Substitutions in a minibinder designed against PilT

The target was the bacterial twitching motility protein PilT, or possibly one domain of it.

Target sequence: MKRGDHRGLTLDAGALIAIDRNDRNDRNIMALLKDFVERGVVPTIPAPVVAQAWRSSRQSNLARFIKLCRVEPTDLELARLAGELCRSADVADAIDAIVVASAARRGDLVATSDARHFRRMAAHVEGVVILNI

Starting binder sequence: NEKEELEDEFDELSDIINFLAFLVKIYLADNKANSGDADEEEKWKRLEELMDRFEEIRSSGARDEEAIAEVKEIIEQIKEILN

A model of the two together, with the target as the first chain:
Amino acid sequence: MKRGDHRGLTLDAGALIAIDRNDRNDRNIMALLKDFVERGVVPTIPAPVVAQAWRSSRQSNLARFIKLCRVEPTDLELARLAGELCRSADVADAIDAIVVASAARRGDLVATSDARHFRRMAAHVEGVVILNI
Amino acid sequence: NEKEELEDEFDELSDIINFLAFLVKIYLADNKANSGDADEEEKWKRLEELMDRFEEIRSSGARDEEAIAEVKEIIEQIKEILN
């Protein structure tokens, strides 16, 4: 479906860590997830983001959450876009660039606890919206 | 074909049910200190009943329009718990 009100959701490591902790201070991510999922939108997690948050199978909330989401592998096209974004935005963090490039391809919202950092990269691509959580 | 479309729709709705159930469990666990014990216990029991109904449909193998409609109803009732 192609309606404009079906913007997808891409998650960064901060979002995954918040889900894993299930802390009352993380209510913004829970409200956001509720809104998207109730509209039938399953979040996307770029695969490298899992590596930033996953440490062991004892992370039961995170383990269950990852299975519910769409985990996007990083193909060569995406990796090149992320590298170009690193150059354009003058940033070294390739994984955060992958998050932004991935979301931009879909027109997704990126939910992050570090919106200033992500907006710096988002200024160099179109189609992505950064939301501070 | 039409049968494949209904099976695909059922799978999509199943994904949403499982995601909503996860959110309800997280929400109830997070709020246990802020809500009355009876109110949270009622919501946990309601979720369990809805998931049992869904599992009965899923395991029956029914994938027709009636099964889809019943799963959609279950989704709406789970959403009410998240209210």

All structures and binding outcomes described here were predicted by computation, and none was measured.

The first mutant, E12H/A29K, had a large positive predicted effect and became the parent sequence. In the binder's first helix, Glu12 had made no stable contact, whereas His12 hydrogen-bonded to the backbone of target Gly40. Binder Ala29 had grazed target Asn22, and Lys29 found no lasting partner. The new bond was a plausible source of the gain, although the substitutions were not tested separately.

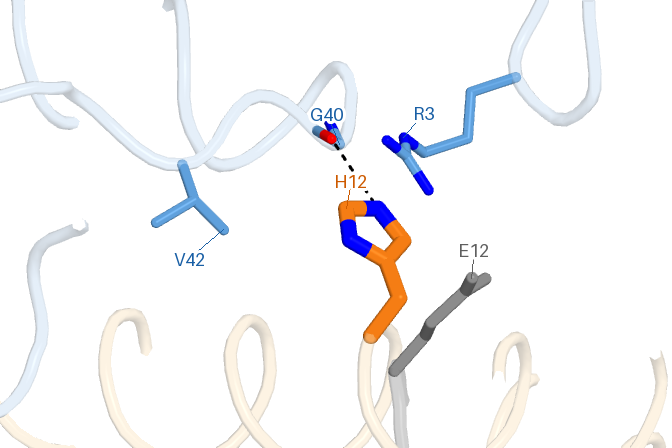
E12H near target Arg3, Gly40 and Val42, with the old side chain gray, the new one orange and target residues blue. These views use one predicted model apiece and draw its polar contacts as dashes; the text goes by what most predictions agree on, which may be fewer bonds.

For F19Y/F22M, the predicted effect was strongly negative. Both phenylalanines of the first helix had rested on a largely nonpolar patch of the target, Phe19 against Val37, Pro43, Phe65, Leu68 and Cys69, and Phe22 against Arg64, Phe65 and Leu68. The mutant could not be placed reliably. Burial of a hydroxyl at 19, loss of the ring at 22, or both may have been responsible.

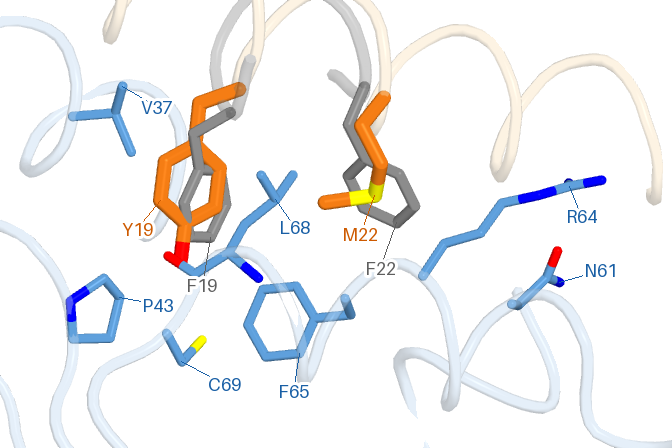
F19Y/F22M with target Val37, Pro43, Arg64, Phe65 and Leu68.

N18Q made essentially no predicted difference and was not kept. Binder Asn18 only brushed target Leu68, as did the longer Gln18, consistent with a position at the margin of the interface.

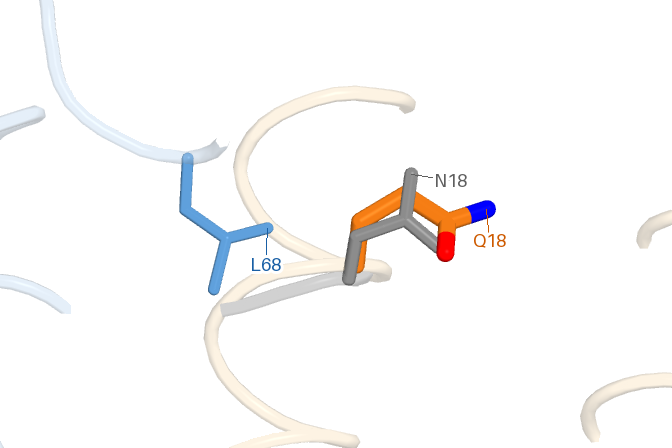
N18Q beside target Leu68.

A large negative effect was predicted for K79R. Lys79, in the binder's third helix, had lain against target Glu38 and hydrogen-bonded to its backbone. Arg79 kept the contact but lost the bond. Because both residues are positively charged, the geometry of the lysine amine probably mattered more than charge alone.

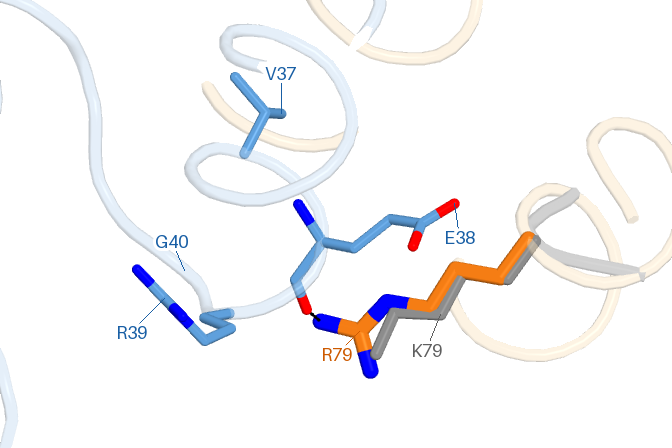
K79R near target Val37, Glu38, Arg39 and Gly40.

The double mutant D8F/L20F also had a strongly negative predicted effect. Binder position 8 stayed clear of the target, and Phe20 met the same target residues as Leu20, Val37 and Glu38. However, binder Lys79 lost its bond to the Glu38 backbone, and binder Lys29 came near the like-charged target Arg64. The bulkier ring may have disturbed the fit around Glu38, though a cost from Phe8 could not be excluded.

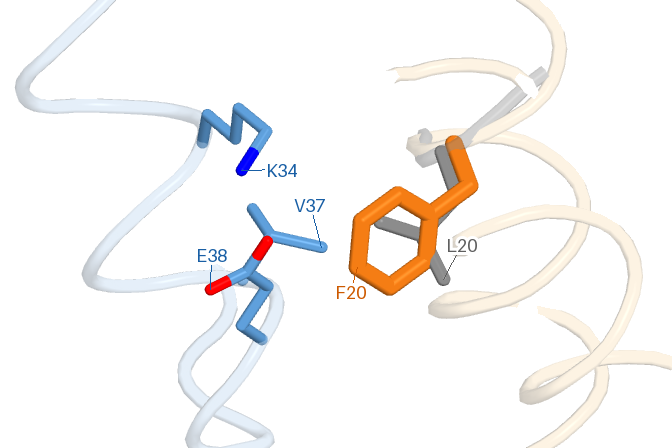
L20F with target Lys34, Val37 and Glu38.

With F22V, the predicted effect was again strongly negative, and no dependable binding arrangement emerged. The small, branched valine presumably could not cover the surface that binder Phe22 had occupied on target Arg64, Phe65 and Leu68. Changing this residue alone was therefore enough to disrupt the modelled complex.

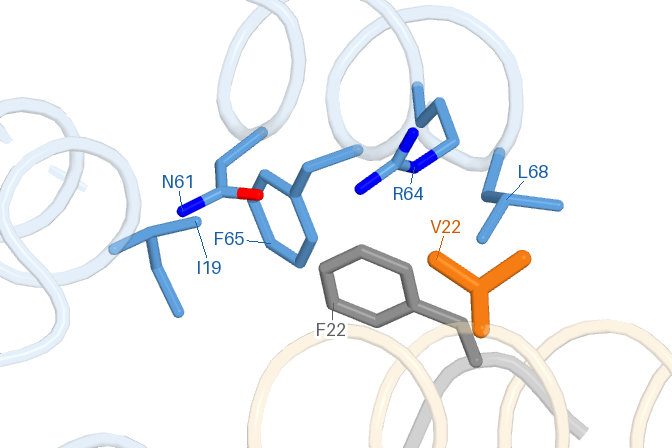
F22V with target Ile19, Asn61, Arg64, Phe65 and Leu68.

F19L had a positive predicted effect and was carried into the parent sequence. Binder Leu19 retained target Val37, Phe65 and Leu68, gave up Pro43 and Cys69, and reached Val42. Elsewhere, binder Ile16 gained contact with target Val41, binder Phe22 with target Ile19, and binder Asn83 formed a hydrogen bond to target Glu38. A smaller but still hydrophobic side chain appeared to let the binder settle more snugly.

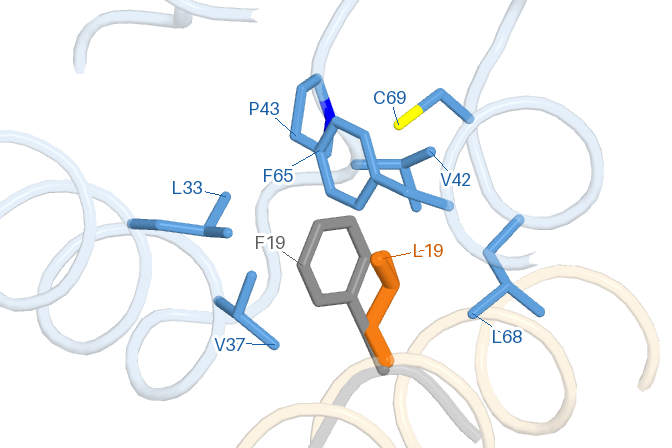
F19L among target Val37, Val42, Pro43, Phe65, Leu68 and Cys69.

The predicted effect of I16S was large and negative. Ile16, in the binder's first helix, had covered target Val37 and the loop residues Gly40, Val41 and Val42. Ser16 made only glancing contact with Val37 and Gly40, and binder Asn83 lost its bond to target Glu38. A short polar side chain was likely a poor cover for this valine-rich surface.

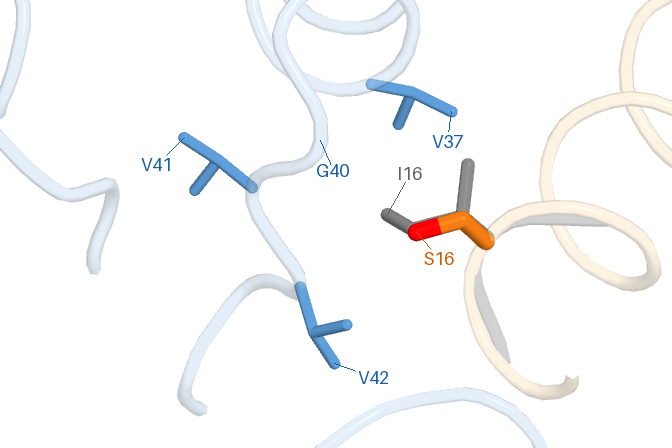
I16S with target Val37, Gly40, Val41 and Val42.

D15R was predicted to be about neutral, and the parent sequence was retained. Binder Asp15 had scarcely reached target Val42, whereas Arg15 lay against it and hydrogen-bonded to the backbone of target Leu68 and Cys69. The bond from binder Asn83 to target Glu38 disappeared, which may have offset these additions.

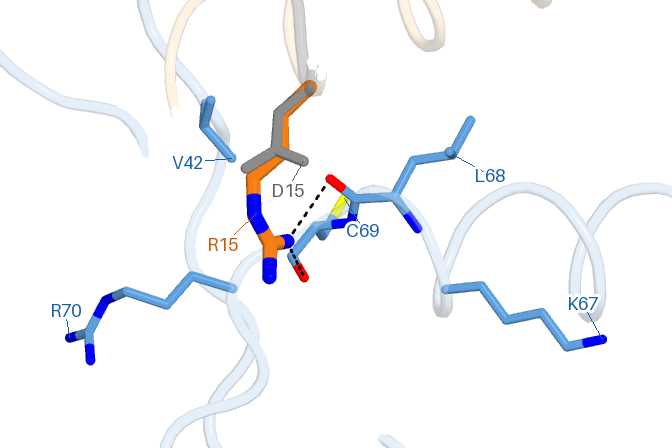
D15R near target Val42, Leu68, Cys69 and Arg70.

H12Y likewise had a negligible predicted effect and was not adopted. Binder Tyr12 preserved the hydrogen bond to the target Gly40 backbone and added contact with Arg3, Gly40 and Val42. Binder Leu19 gained target Pro43, while binder Ile16 lost target Val37. Either ring could supply the backbone bond, and the extra surface brought no evident benefit.

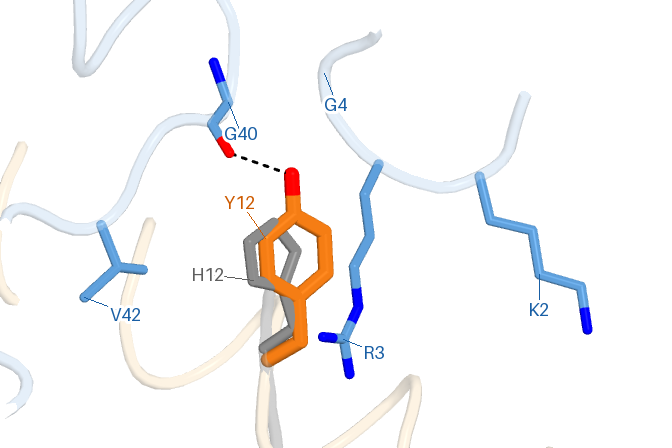
H12Y near target Arg3, Gly40 and Val42.

The mutant L20Y/F22M/L82A/N83E gave a strongly negative predicted effect. The binder adopted a different pose, with position 20 moving from target Val37 to Phe65 and Leu68, and position 22 leaving the nonpolar patch for Glu38. At the binder's C-terminus, Leu82 and Asn83 had engaged target Lys34 and Glu38. Their replacements both made backbone hydrogen bonds to target Lys67, with Ala82 touching Leu68 and Glu83 forming a salt bridge to Arg64. These contacts apparently did not compensate for the original interface, but no single substitution could be blamed.

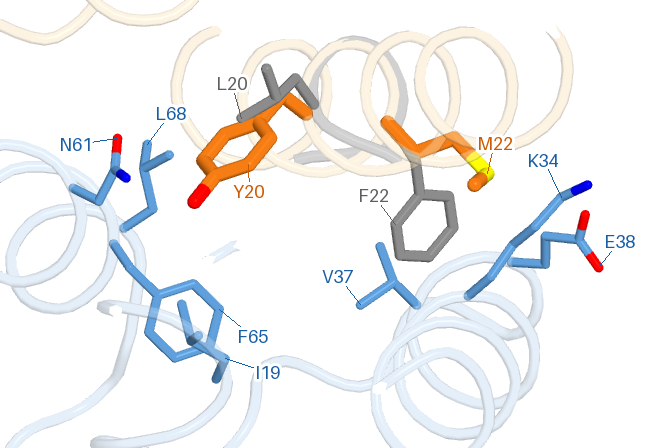
F22M and L20Y with target Val37, Glu38, Phe65 and Leu68, the old binder laid onto the new pose.

For L19V, the prediction was a large negative effect. Binder Val19 still touched target Val37 and Leu68 but no longer reached Val42 or Phe65, and binder Asn83 lost its bonds to target Lys34 and Glu38. Together with F19L, this suggested a size optimum, with phenylalanine somewhat too bulky and valine too short.

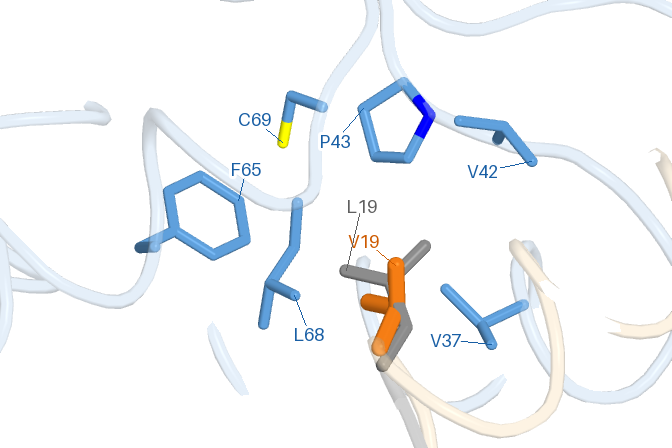
L19V among target Val37, Val42, Phe65 and Leu68.

Combining L19E/F22Y/D30E/K79Y produced a strongly negative predicted effect, and the model gave no trustworthy pose. The substitutions put a charge at binder position 19 and a hydroxyl at 22, both previously facing the nonpolar patch. They also replaced binder Asp30, which had formed a salt bridge with target Arg27, and Lys79, which had bonded to the target Glu38 backbone. Burying glutamate was a likely cost, although its share was not isolated.

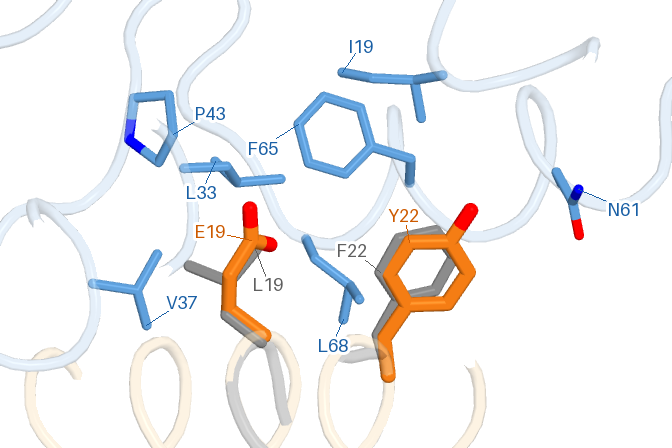
L19E and F22Y with target Val37, Phe65 and Leu68, the mutant laid onto the earlier design's pose.

The predicted effect of I16A/N18L/I26L/L82F was markedly negative. Binder Ala16 kept only target Gly40, losing the surrounding valines. Leu18 remained marginal and Phe82 stayed on target Lys34, while Leu26 shifted from target Met30 to Ile19, Asn22 and Asn61, making a backbone hydrogen bond to Asn22. Among other rearrangements, binder His12 lost its bond to Gly40, and binder Leu19 and Leu23 lost target Val42 and Lys34, respectively. The result resembled I16S, so shortening position 16 probably contributed.

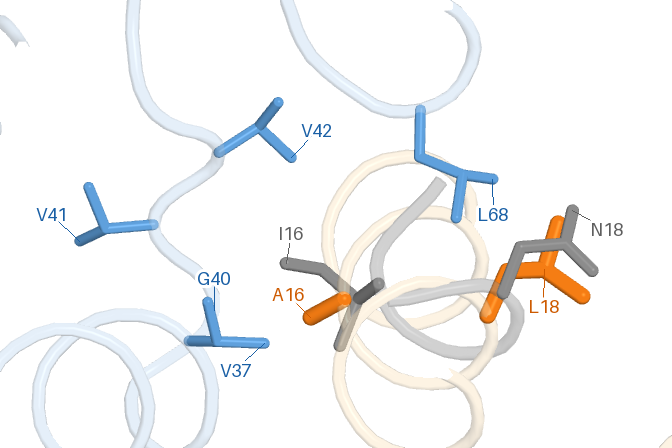
I16A and N18L with target Val37, Gly40, Val41, Val42 and Leu68.

A positive effect was predicted for D15R/I26D/Y27Q/D30E, which became the parent sequence. Binder Ile26 had contacted only target Met30. Asp26 kept that contact and added a hydrogen bond to target Asn22 and a salt bridge to target Arg27, taking over the pairing from binder position 30, where Glu30 now rested against target Arg24. Binder Arg15 met target Val42 and the Cys69 backbone, and Gln27 gave up the faint contacts of Tyr27. Binder Phe22 also exchanged target Ile19 for Met30. Since D15R alone had been neutral, matching an acid to this polar, basic end of the site was a plausible explanation, though not an isolated one.

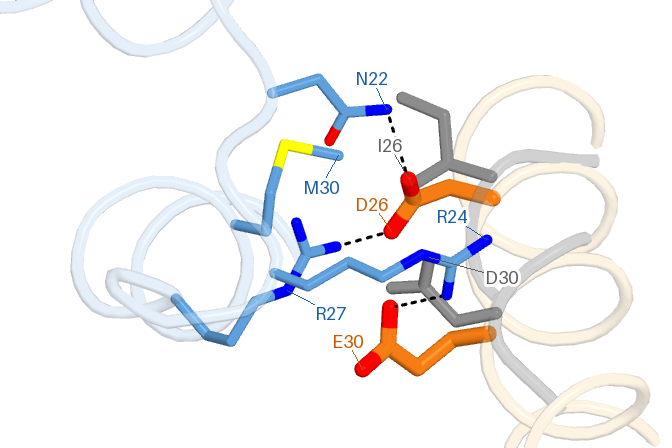
I26D and D30E with target Asn22, Arg24, Arg27 and Met30.

H12D/R15D/D26I/K29L had a large negative predicted effect. Binder Asp12 and Asp15 made no stable contacts, forfeiting the bonds to the target backbone at Gly40 and Cys69. Ile26 touched target Leu33 in place of the polar links to Asn22 and Arg27. Leu29 removed the like-charge pairing with target Arg64, contacted Met30 and Asn61, and made a backbone hydrogen bond to Asn22, but binder Ile16 slipped off target Val41 and Val42. Losing polar anchors at both ends of the binding surface probably outweighed the new contacts.

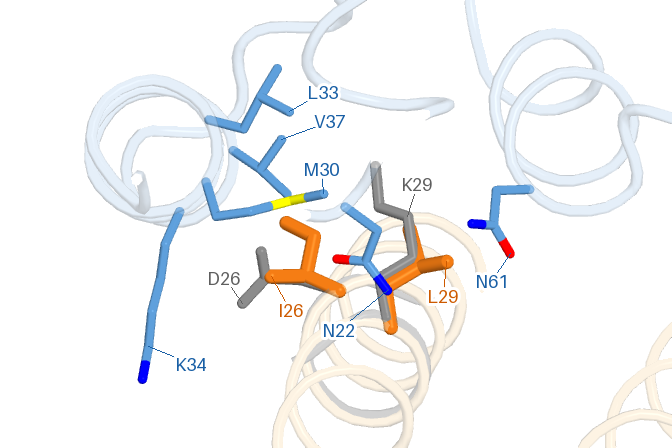
D26I and K29L with target Asn22, Met30, Leu33 and Asn61, the old binder laid onto the new pose.

In the mutant I16Q/L20H, the predicted effect was strongly negative. Binder Gln16 and His20 hydrogen-bonded to the target backbone at Gly40 and Val37, respectively, and His20 kept the contacts of Leu20. However, Gln16 lost the target valines that Ile16 had covered, and binder Lys79 and Leu82 drew back from target Glu38, with Leu82 also leaving Lys34. Added hydrogen bonds seemed a poor exchange for hydrophobic contact here.

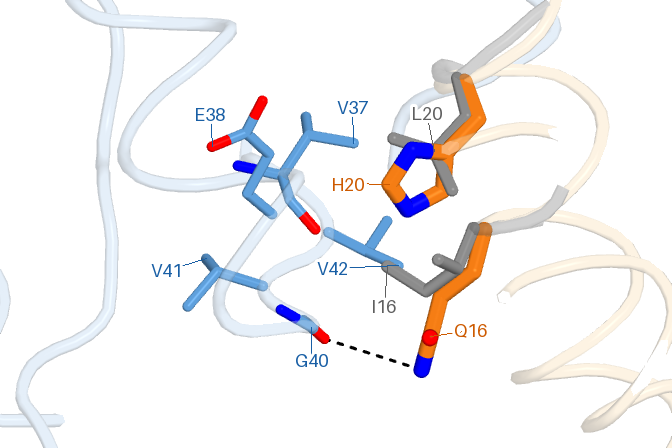
I16Q and L20H with target Val37, Glu38, Gly40, Val41 and Val42.

L82M left predicted binding essentially unchanged and was not retained. Near the end of the binder's third helix, Met82 lay against target Lys34 and Glu38 just as Leu82 had, suggesting that either aliphatic side chain suited the position.

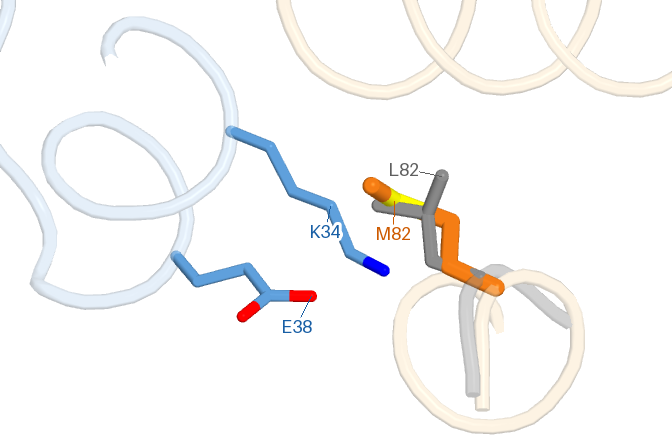
L82M beside target Lys34 and Glu38.

The best design overall carried E12H/D15R/F19L/I26D/Y27Q/A29K/D30E. Its interface was modelled with confidence, and its predicted binding was far better than that of the starting binder.

Final binder sequence: NEKEELEDEFDHLSRIINLLAFLVKDQLKENKANSGDADEEEKWKRLEELMDRFEEIRSSGARDEEAIAEVKEIIEQIKEILN

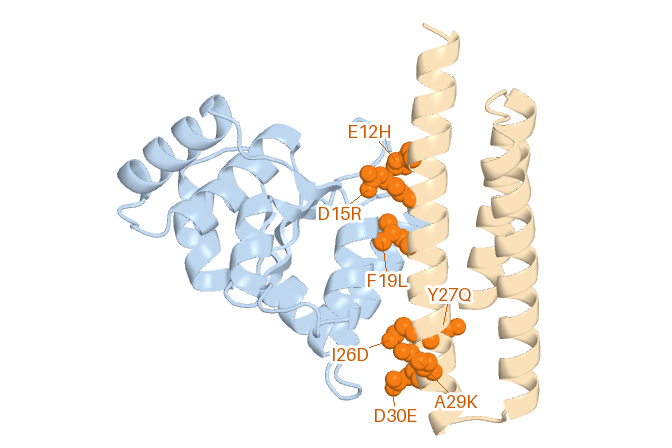
The final complex, with the target pale blue, the binder pale orange and side chains that differ from the start as orange spheres.

Taken together, the predictions favored a hydrophobic face on the binder's first helix, fitted to the target surface around Val37, Val42, Phe65 and Leu68. The clearest preferences were isoleucine at 16, leucine at 19 and phenylalanine at 22. Leu20 and Leu23 completed this face, although position 20 was changed only in combinations and 23 was never varied.

Around that core, the predictions favored polar partners: histidine or tyrosine at binder position 12 for the target Gly40 backbone, lysine rather than arginine at 79 for the Glu38 backbone and, less certainly, aspartate at 26 for Asn22 and Arg27. Binder Leu82 and Asn83 rested on target Lys34 and Glu38, and positions 15, 18 and 82 tolerated the single substitutions tried. The predictions argued against shrinking positions 16, 19 or 22 to short side chains, against polar or charged groups in the hydrophobic face, and against adding hydrogen bonds at the expense of that core.